Mutating a minibinder against lysozyme

The target was lysozyme: MIDKMLKQDEGYKTKVYWDTEGYPTIGIGHLIMRVRTKDMKVICKELSSQVGRSITDGIITDSEAQALFAKDLQVVQSSINRHQKLYPVYNSLDNVRRNALENMVFQLGANGVAGFPSMLKALISKDWEGAKRHGLDSLWAKQTPNRAKKVTEVLRSGSLAGYGL

The starting minibinder was: SYIRRLIARYEPLFEASERRLEELERQIERLEARLAAGEDPEETRRALAETERAFQEEFQYANALYMTIVLLELEYERRQAAQ

Computed backbone of the complex, before any changes:
């Protein structure tokens, strides 16, 4: 389910592209490297290492994109489980609301999401309406309003219906 | 208020614990890089295991402090709403 959420929010491309910050990206929002470069030799060398085969055309298969996503999700989950302000909230949540928190961490990083203390406190106390309200009262919601509305509605409702899932 | 004073006592302890967690995480990252480079693999694995253990002990302490602070904050807000 989280892969389908993030395909909608991040997009899905099997060919190298550059995100809004100029970073080379592929698959389900998979950041190949944190260097603003268009040198395809450098990018493909790094991508080849991550995928485990020689890639010279900047193209991966659907299976390879899913494998990269599985690794990225493990990193997201590890960052939550090692963050003193996220772990207690995440551990207290149902799976659907955990997916919403994972979606936020995928976009903002664990430290970024830890910067929502009122939202996180609302989640601990099961104040679902408050969680949506506090999540939307943010620069995040101003910069990515459609994503923020969808994700905080999952936090409020405990349902992926807003994603058609 | 008494609740606010308790929070003020716990917050510096939590912040110090956060700094220790950050340092332990940096140490883990350095040891993982050494292991990936093949540097002293038996010694590096042992050091990594010890540092992960220290991280988990500090993490348990930090979690307890954090939840104490959060629960005190929620109680304070509950009392303010009752006024």
């Amino acid at each position: 389910m989280i892969d389908k959420m993030l395909k909608q929010d991040e997009g899905y491309k099997t060919k190298v592209y550059w995100d809004t910050e100029g970073y080379p990206t592929i698959g389900i929002g998979h950041l190949i490297m944190r260097v603003r470069t268009k040198d395809m030799k450098v990018i493909c060398k790094e991508l080849s290492s991550q995928v485990g085969r020689s890639i010279t055309d900047g193209i991966i298969t659907d299976s390879e994109a899913q494998a990269l996503f599985a690794k990225d999700l493990q990193v997201v989950q590890s960052s939550i489980n090692r963050h003193q302000k996220l772990y207690p909230v995440y551990n207290s949540l149902d799976n659907v609301r955990r997916n919403a928190l994972e979606n936020m961490v995928f976009q903002l990083g664990a430290n970024g999401v830890a910067g929502f203390p009122s939202m996180l406190k609302a989640l601990i106390s099961k104040d679902w309406e408050g969680a949506k309200r506090h999540g939307l009262d943010s620069l995040w919601a101003k910069q990515t309003p459609n994503r923020a509305k969808k994700v905080t509605e999952v936090l409020r409702s405990g349902s992926l219906a807003g994603y058609g899932l | 208020s008494y609740i606010r004073r308790l929070i003020a006592r716990y917050e510096p302890l939590f912040e110090a614990s956060e700094r220790r967690l950050e340092e332990l995480e940096r140490q883990i990252e350095r040891l993982e890089a050494r292991l990936a480079a093949g540097e002293d693999p038996e010694e590096t694995r042992r050091a990594l295991a010890e540092t992960e253990r220290a991280f988990q002990e500090e993490f348990q302490y930090a979690n307890a402090l954090y939840m104490t602070i959060v629960l005190l904050e929620l109680e304070y807000e509950r009392r303010q709403a009752a006024q």

All structures and outcomes described here were computed predictions, plausible but untested by experiment.

The first step mutated V to Q at position 70 of the starting design, which served as the reference until a variant bettered it. V70, in the binder's second helix, had rested against the target's K121. The predicted effect was strongly negative, and no reliable bound arrangement emerged. Valine probably suited the hydrocarbon stem of the lysine better than a longer, polar glutamine did.

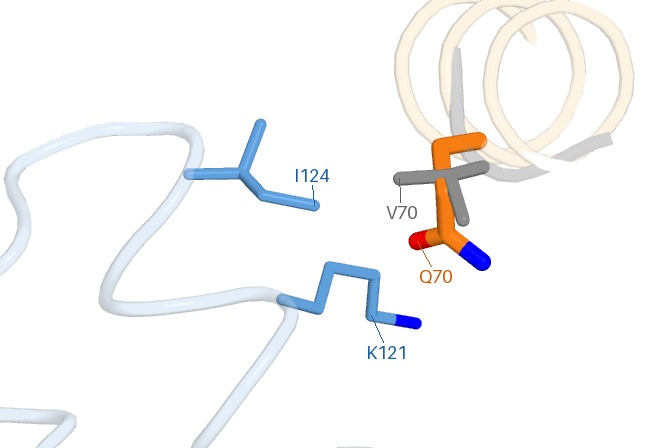
V to Q at binder position 70, laid onto the reference pose, with the old side chain gray, the new one orange and target K121 and I124 blue. Only one of the repeated predictions is pictured each time, with dashes for its possible hydrogen bonds; some don't hold up in repeat predictions, and the text doesn't count them.

The next step changed A to H at position 62, a second-helix site that had only grazed the target's Q84. This variant was predicted to bind far worse and could not be placed on lysozyme with confidence. There may have been room for a methyl group here but not for a ring.

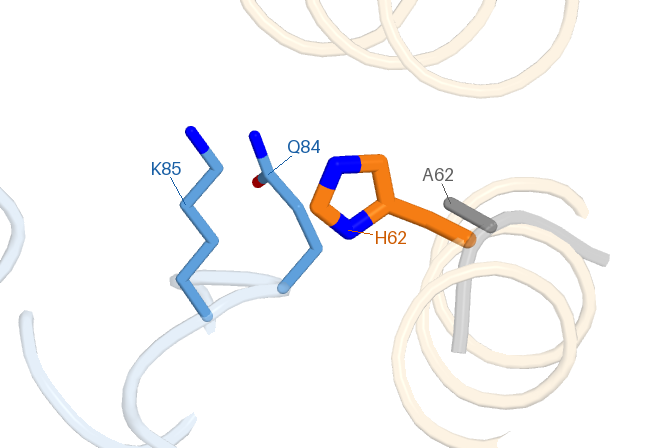
A to H at binder position 62, laid onto the reference pose beside target Q84 and K85.

Three mutations then came together: E to W at position 25, Q to E at position 56 and Y to D at position 66. E25, in the first helix, had formed a salt bridge with the target's R82, which Q56 just brushed, while Y66 had lain against target K85 and P88. The modelled interface deteriorated sharply, leaving no trustworthy pose. Losing either the charge pair or the aromatic cover over the proline could have been responsible.

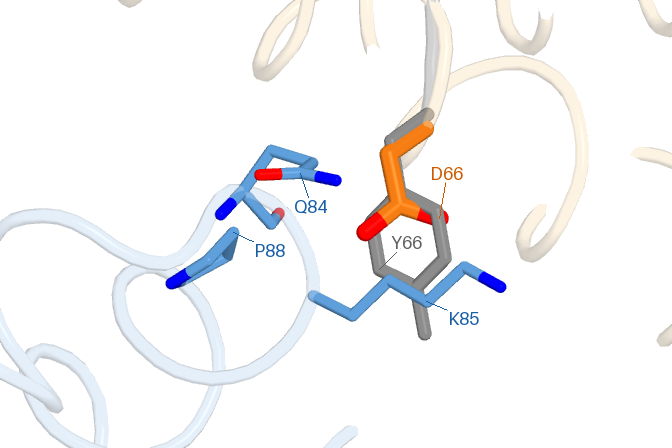
Y to D at binder position 66, laid onto the reference pose near target Q84, K85 and P88.

The fourth step combined E to A at position 52 with F to D at position 55. Both second-helix residues had engaged the target's R82, E52 through a salt bridge and F55 through packing. The pair was far inferior by the score, and its placement was uncertain. Aspartate can pair with arginine, but here it apparently could not make up for the removal of both an acid and a ring.

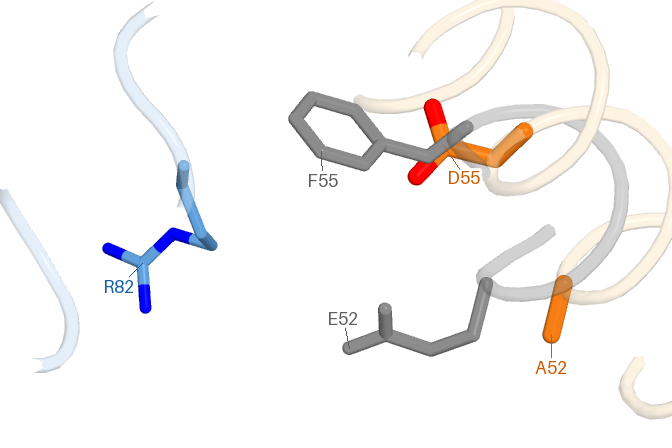
F to D at binder position 55 and E to A at position 52, with target R82.

Next came F to L at position 59, in the second helix, where the ring had touched the target's R82, H83, Q84 and Y87. The modelled interface improved, and this variant became the reference. L59 kept only the contacts with R82 and Q84, so the contacts alone did not explain the gain. Perhaps the smaller side chain let the helix settle more comfortably against the target's loop.

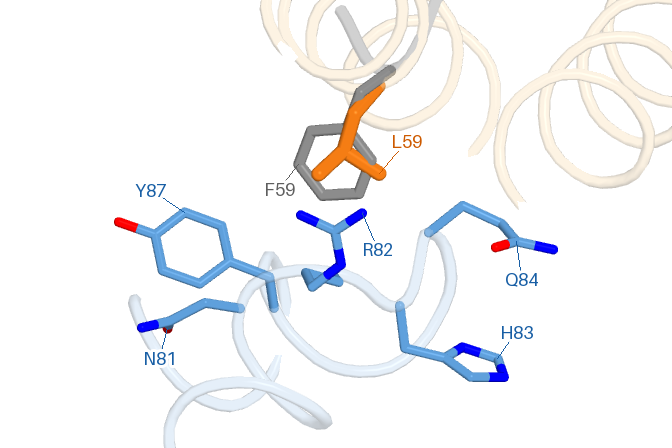
F to L at binder position 59, among target N81, R82, H83, Q84 and Y87.

The sixth step introduced L to H at position 21, Q to W at position 56 and Y to H at position 66. On the target, L21 had leaned on Q84, Q56 had skimmed R82, and Y66 had covered K85 and P88. Binding was predicted to be much worse. The binder adopted a different pose, with W56 against target L108, W140 and Q143, H66 faintly touching S79 and A110, and H21 lacking a stable partner. The histidines may have weakened the original site while tryptophan favored another patch.

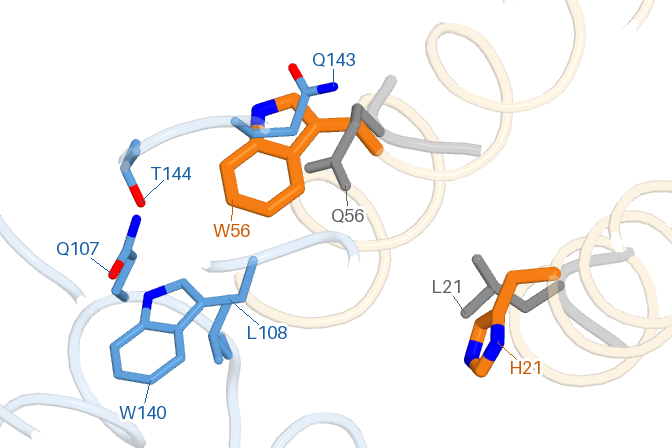
Q to W at binder position 56 and L to H at position 21, with the old binder laid onto the new pose near target Q107, L108, W140, Q143 and T144.

F to L at position 14 was then paired with L to N at position 74. F14, in the first helix, had sat against the target's Q84 and K85, and L74, in the second, against K121 and S125. The predicted effect was heavily negative, with no convincing complex. Both mutations reduced nonpolar surface at the interface, a plausible cost that could not be assigned to either alone.

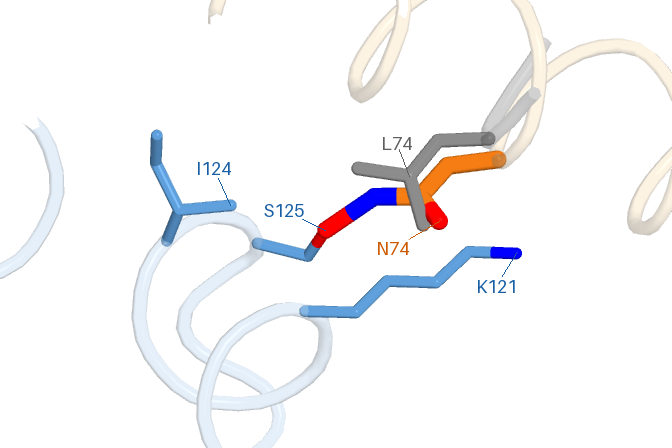
L to N at binder position 74, with target K121, I124 and S125.

The eighth step changed E to Y at position 18 and L to F at position 71. E18 had lain along the target's Q84 and hydrogen-bonded to it, whereas L71 had no lasting contact with lysozyme. By the score, the variant was greatly inferior, and its binding mode was unresolved. Disruption of the hydrogen bond was one likely cause, although the added bulk at position 71 could also have mattered.

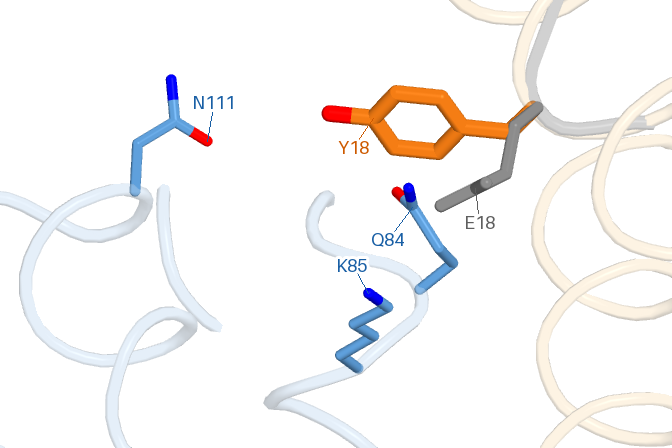
E to Y at binder position 18, laid onto the reference pose near target Q84, K85 and N111.

A single mutation followed, L to V at position 59, where leucine had contacted the target's R82 and Q84. The modelled interface deteriorated severely, and no dependable pose remained. Valine is shorter than both leucine and phenylalanine, and its branch next to the backbone is less favorable in a helix. It probably could not reach the surface that those two had covered.

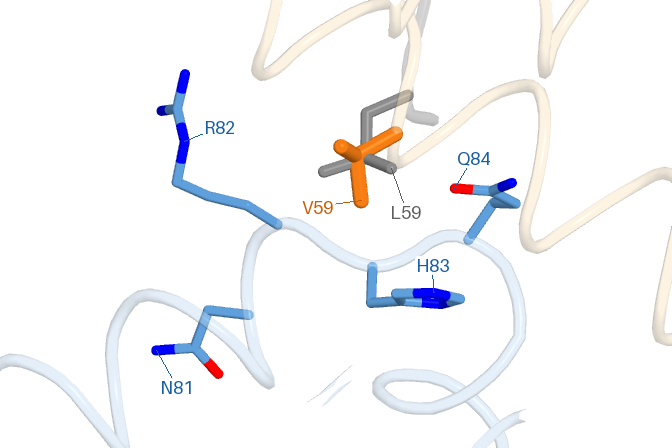
L to V at binder position 59, laid onto the reference pose beside target N81, R82, H83 and Q84.

The tenth step made the mutation F to E at position 55, replacing the ring that had flanked the target's R82. The design was predicted to bind far worse, and its position on the target was doubtful. With binder E25 and E52 already supplying negative charge, the arginine seemed to need a broad nonpolar face to lie against more than another acid.

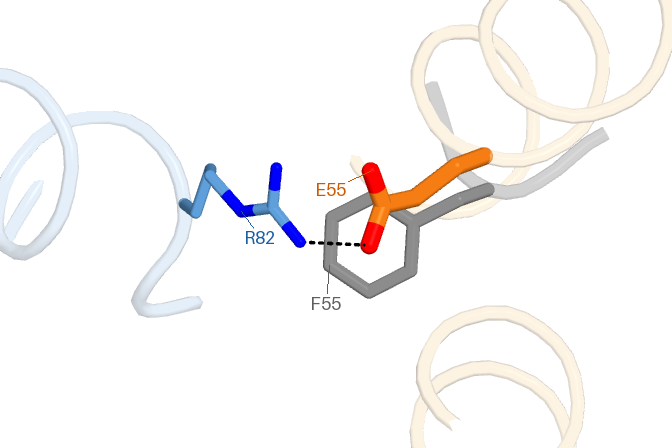
F to E at binder position 55, next to target R82.

Then came A to G at position 64 with Y to F at position 66. A64 had made no persistent contact with the target, and Y66 had packed against its K85 and P88. The predicted effect was positive, so both mutations joined L59 in the reference. F66 kept the same partners, and G64 stayed out of contact. A ring without a hydroxyl may have better suited the proline and the lysine stem, though its effect was not separated from that of the glycine.

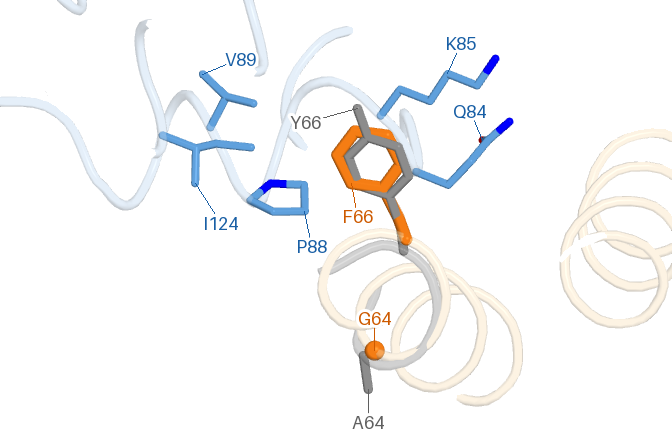
Y to F at binder position 66 and A to G at position 64, with target Q84, K85, P88, V89 and I124.

The twelfth step mutated F to S at position 55, again exchanging the ring beside the target's R82. The result was far inferior by the score. S55 made no consistent contact, binder E52 lost its salt bridge to R82, and the distant binder V70 came away from target K121. Since a neutral residue had fared badly as well as the acids, the missing ring was the likeliest common cause, and it may have helped seat the whole helix.

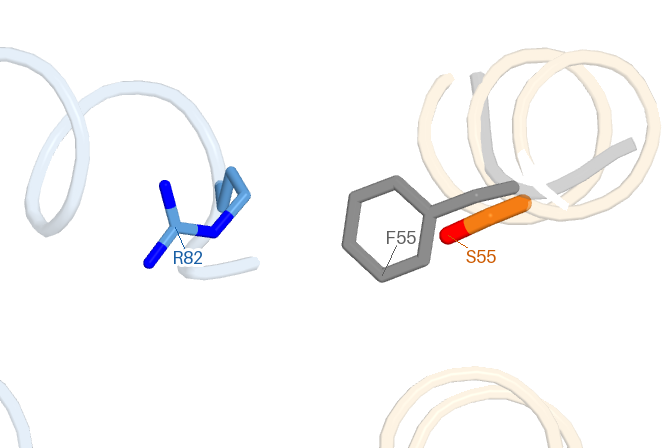
F to S at binder position 55, next to target R82.

L to W at position 59 was next combined with M to L at position 67. L59 had met the target's R82 and Q84, and M67 had spanned its P88 and I124. The modelled interface deteriorated greatly, giving no credible placement. Tryptophan may have been too large for a site that accepted leucine and phenylalanine, or branched leucine may have fitted poorly where flexible methionine had been.

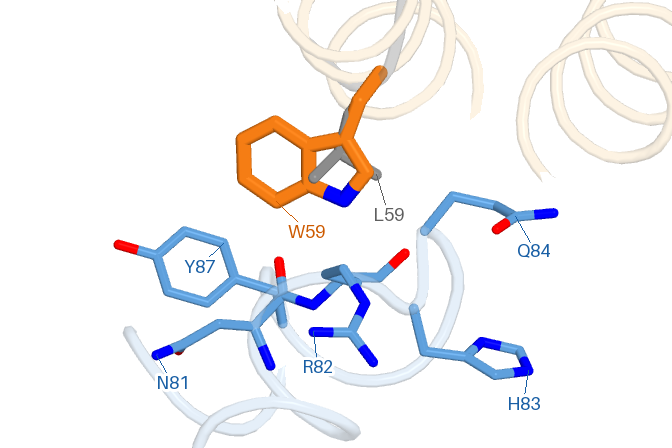
L to W at binder position 59, among target N81, R82, H83, Q84 and Y87.

The fourteenth step brought R to A at position 26, E to D at position 52 and N to V at position 63. R26 had no regular partner on the target, E52 had paired with its R82, and N63 had touched its P88. This variant was predicted to bind better, and all three mutations passed into the reference. A26 remained out of contact, D52 preserved the salt bridge, and V63 reached target Q84 and Y87 as well as P88. The wider nonpolar packing was a plausible explanation, but none of the three was tested alone.

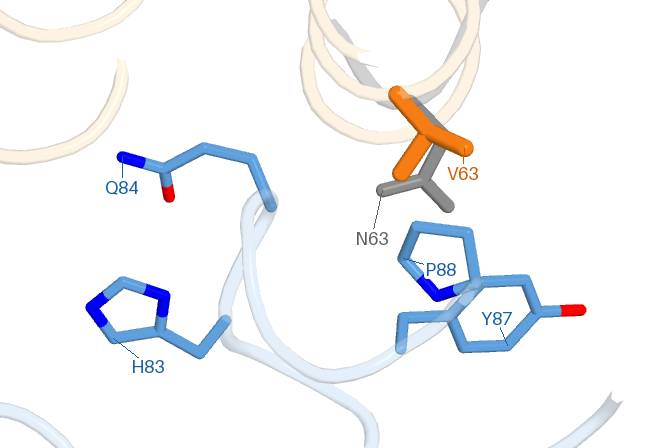
N to V at binder position 63, with target H83, Q84, Y87 and P88.

The following step applied L to F at position 59 and L to E at position 74. The leucines had rested on the target's R82 and Q84, and on its K121 and S125, respectively. The predicted effect was negative. F59 added back the contacts with target H83 and Y87, while E74 traded its packing for a hydrogen bond to S125. Undoing the earlier gain at position 59 probably contributed, so the effect of the glutamate remained unclear.

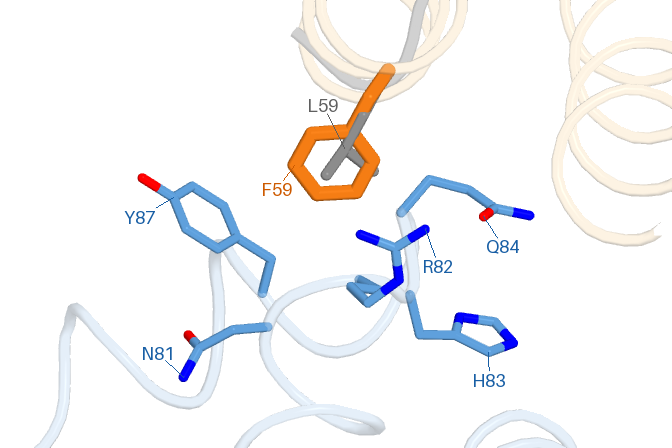
L to F at binder position 59, among target N81, R82, H83, Q84 and Y87.

In the sixteenth step, L to V at position 59 was tried on the updated reference, whose leucine still touched the target's R82 and Q84. The variant was predicted to bind much worse, again without a well-defined pose. The mutations gained in between had apparently not relieved the need for a longer side chain here.

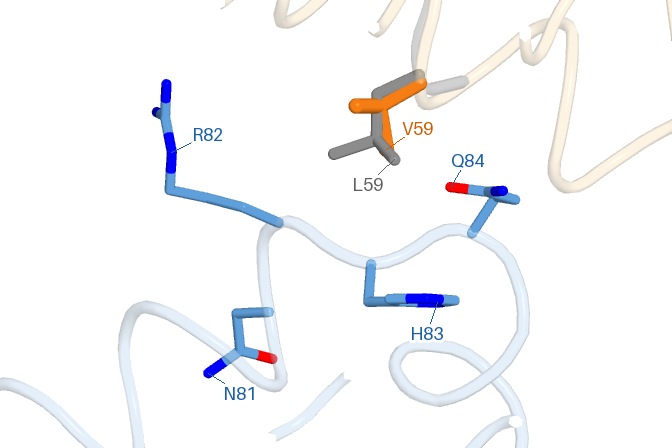
L to V at binder position 59, overlaid on the reference pose with target N81, R82, H83 and Q84.

Another step joined L to M at position 71 with E to F at position 77. L71 had not steadily engaged the target, but E77 had formed a salt bridge with its K121. The combination proved far inferior by the score, and no bound orientation could be trusted. Loss of the charge pair was the more obvious suspect, though methionine could not be excluded.

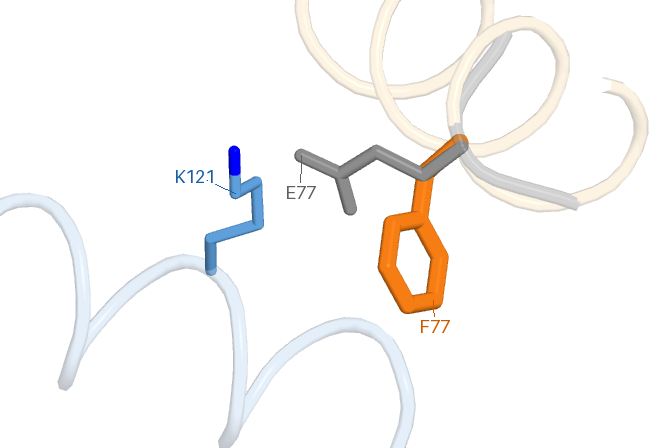
E to F at binder position 77, laid onto the reference pose beside target K121.

F to Y at position 14 was then made together with E to I at position 25. In the first helix, F14 had covered the target's Q84 and K85, and E25 had paired with its R82. The modelled interface deteriorated by a wide margin. Y14 had no stable contact, I25 merely packed against R82, and that arginine gained a salt bridge with binder E32 while losing the one with D52. This suggested that the binder had shifted, through either the added hydroxyl or the missing acid.

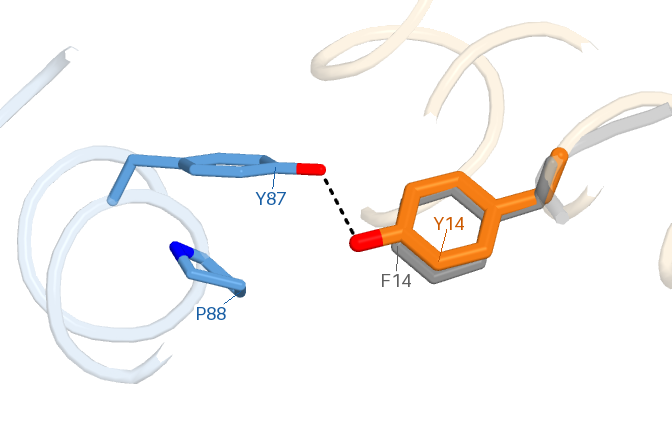
F to Y at binder position 14, with the old binder laid onto the new pose near target Y87 and P88.

The best design was the one from the fourteenth step, carrying A26, D52, L59, V63, G64 and F66. It was predicted to bind far better than the starting design, and its interface was modelled with confidence.

Its sequence was: SYIRRLIARYEPLFEASERRLEELEAQIERLEARLAAGEDPEETRRALAETDRAFQEELQYAVGLFMTIVLLELEYERRQAAQ

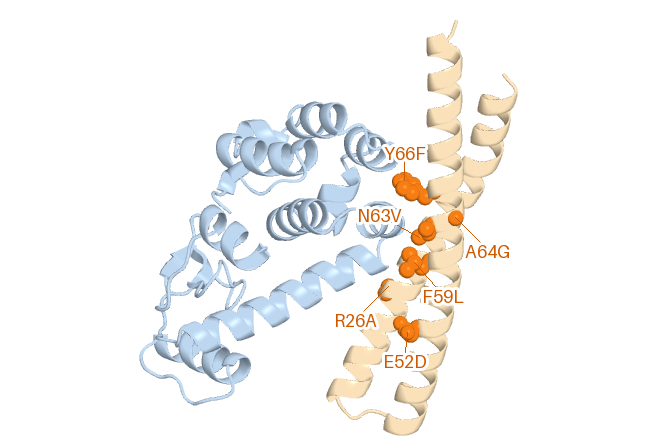
The whole final complex, with the target pale blue, the binder pale orange and the side chains that differ from the start as orange spheres.

Overall, the predictions favored surrounding the target's basic residues with both acids and nonpolar surface. Target R82 took salt bridges from binder E25 and D52 and packing from F55 and L59. Position 55 did best with its aromatic ring, and position 59 with leucine, ahead of phenylalanine and far ahead of valine. Target K121 was held in a similar way, with binder E73 and E77 meeting its charge and V70 and L74 packing against it.

Between those sites, target Q84 and K85 were met by binder F14 and E18, the glutamate forming a hydrogen bond to Q84 and, in the best design, a salt bridge to K85. Binder L21 and the small A62 also lay against Q84. Around target P88, the favored binder side chains were hydrophobic: V63, F66 and M67, with the methionine extending to target I124.

The clearest things to avoid, each seen as a single mutation, were glutamate or serine at position 55, valine at 59, histidine at 62 and glutamine at 70. Combined mutations argued more tentatively against removing the acids at 18, 25, 52 and 77, replacing F14, or putting polar residues at 21, 66 and 74. The predictions favored well-sized hydrophobic side chains with acids beside them, and an extra acid was no substitute for that packing.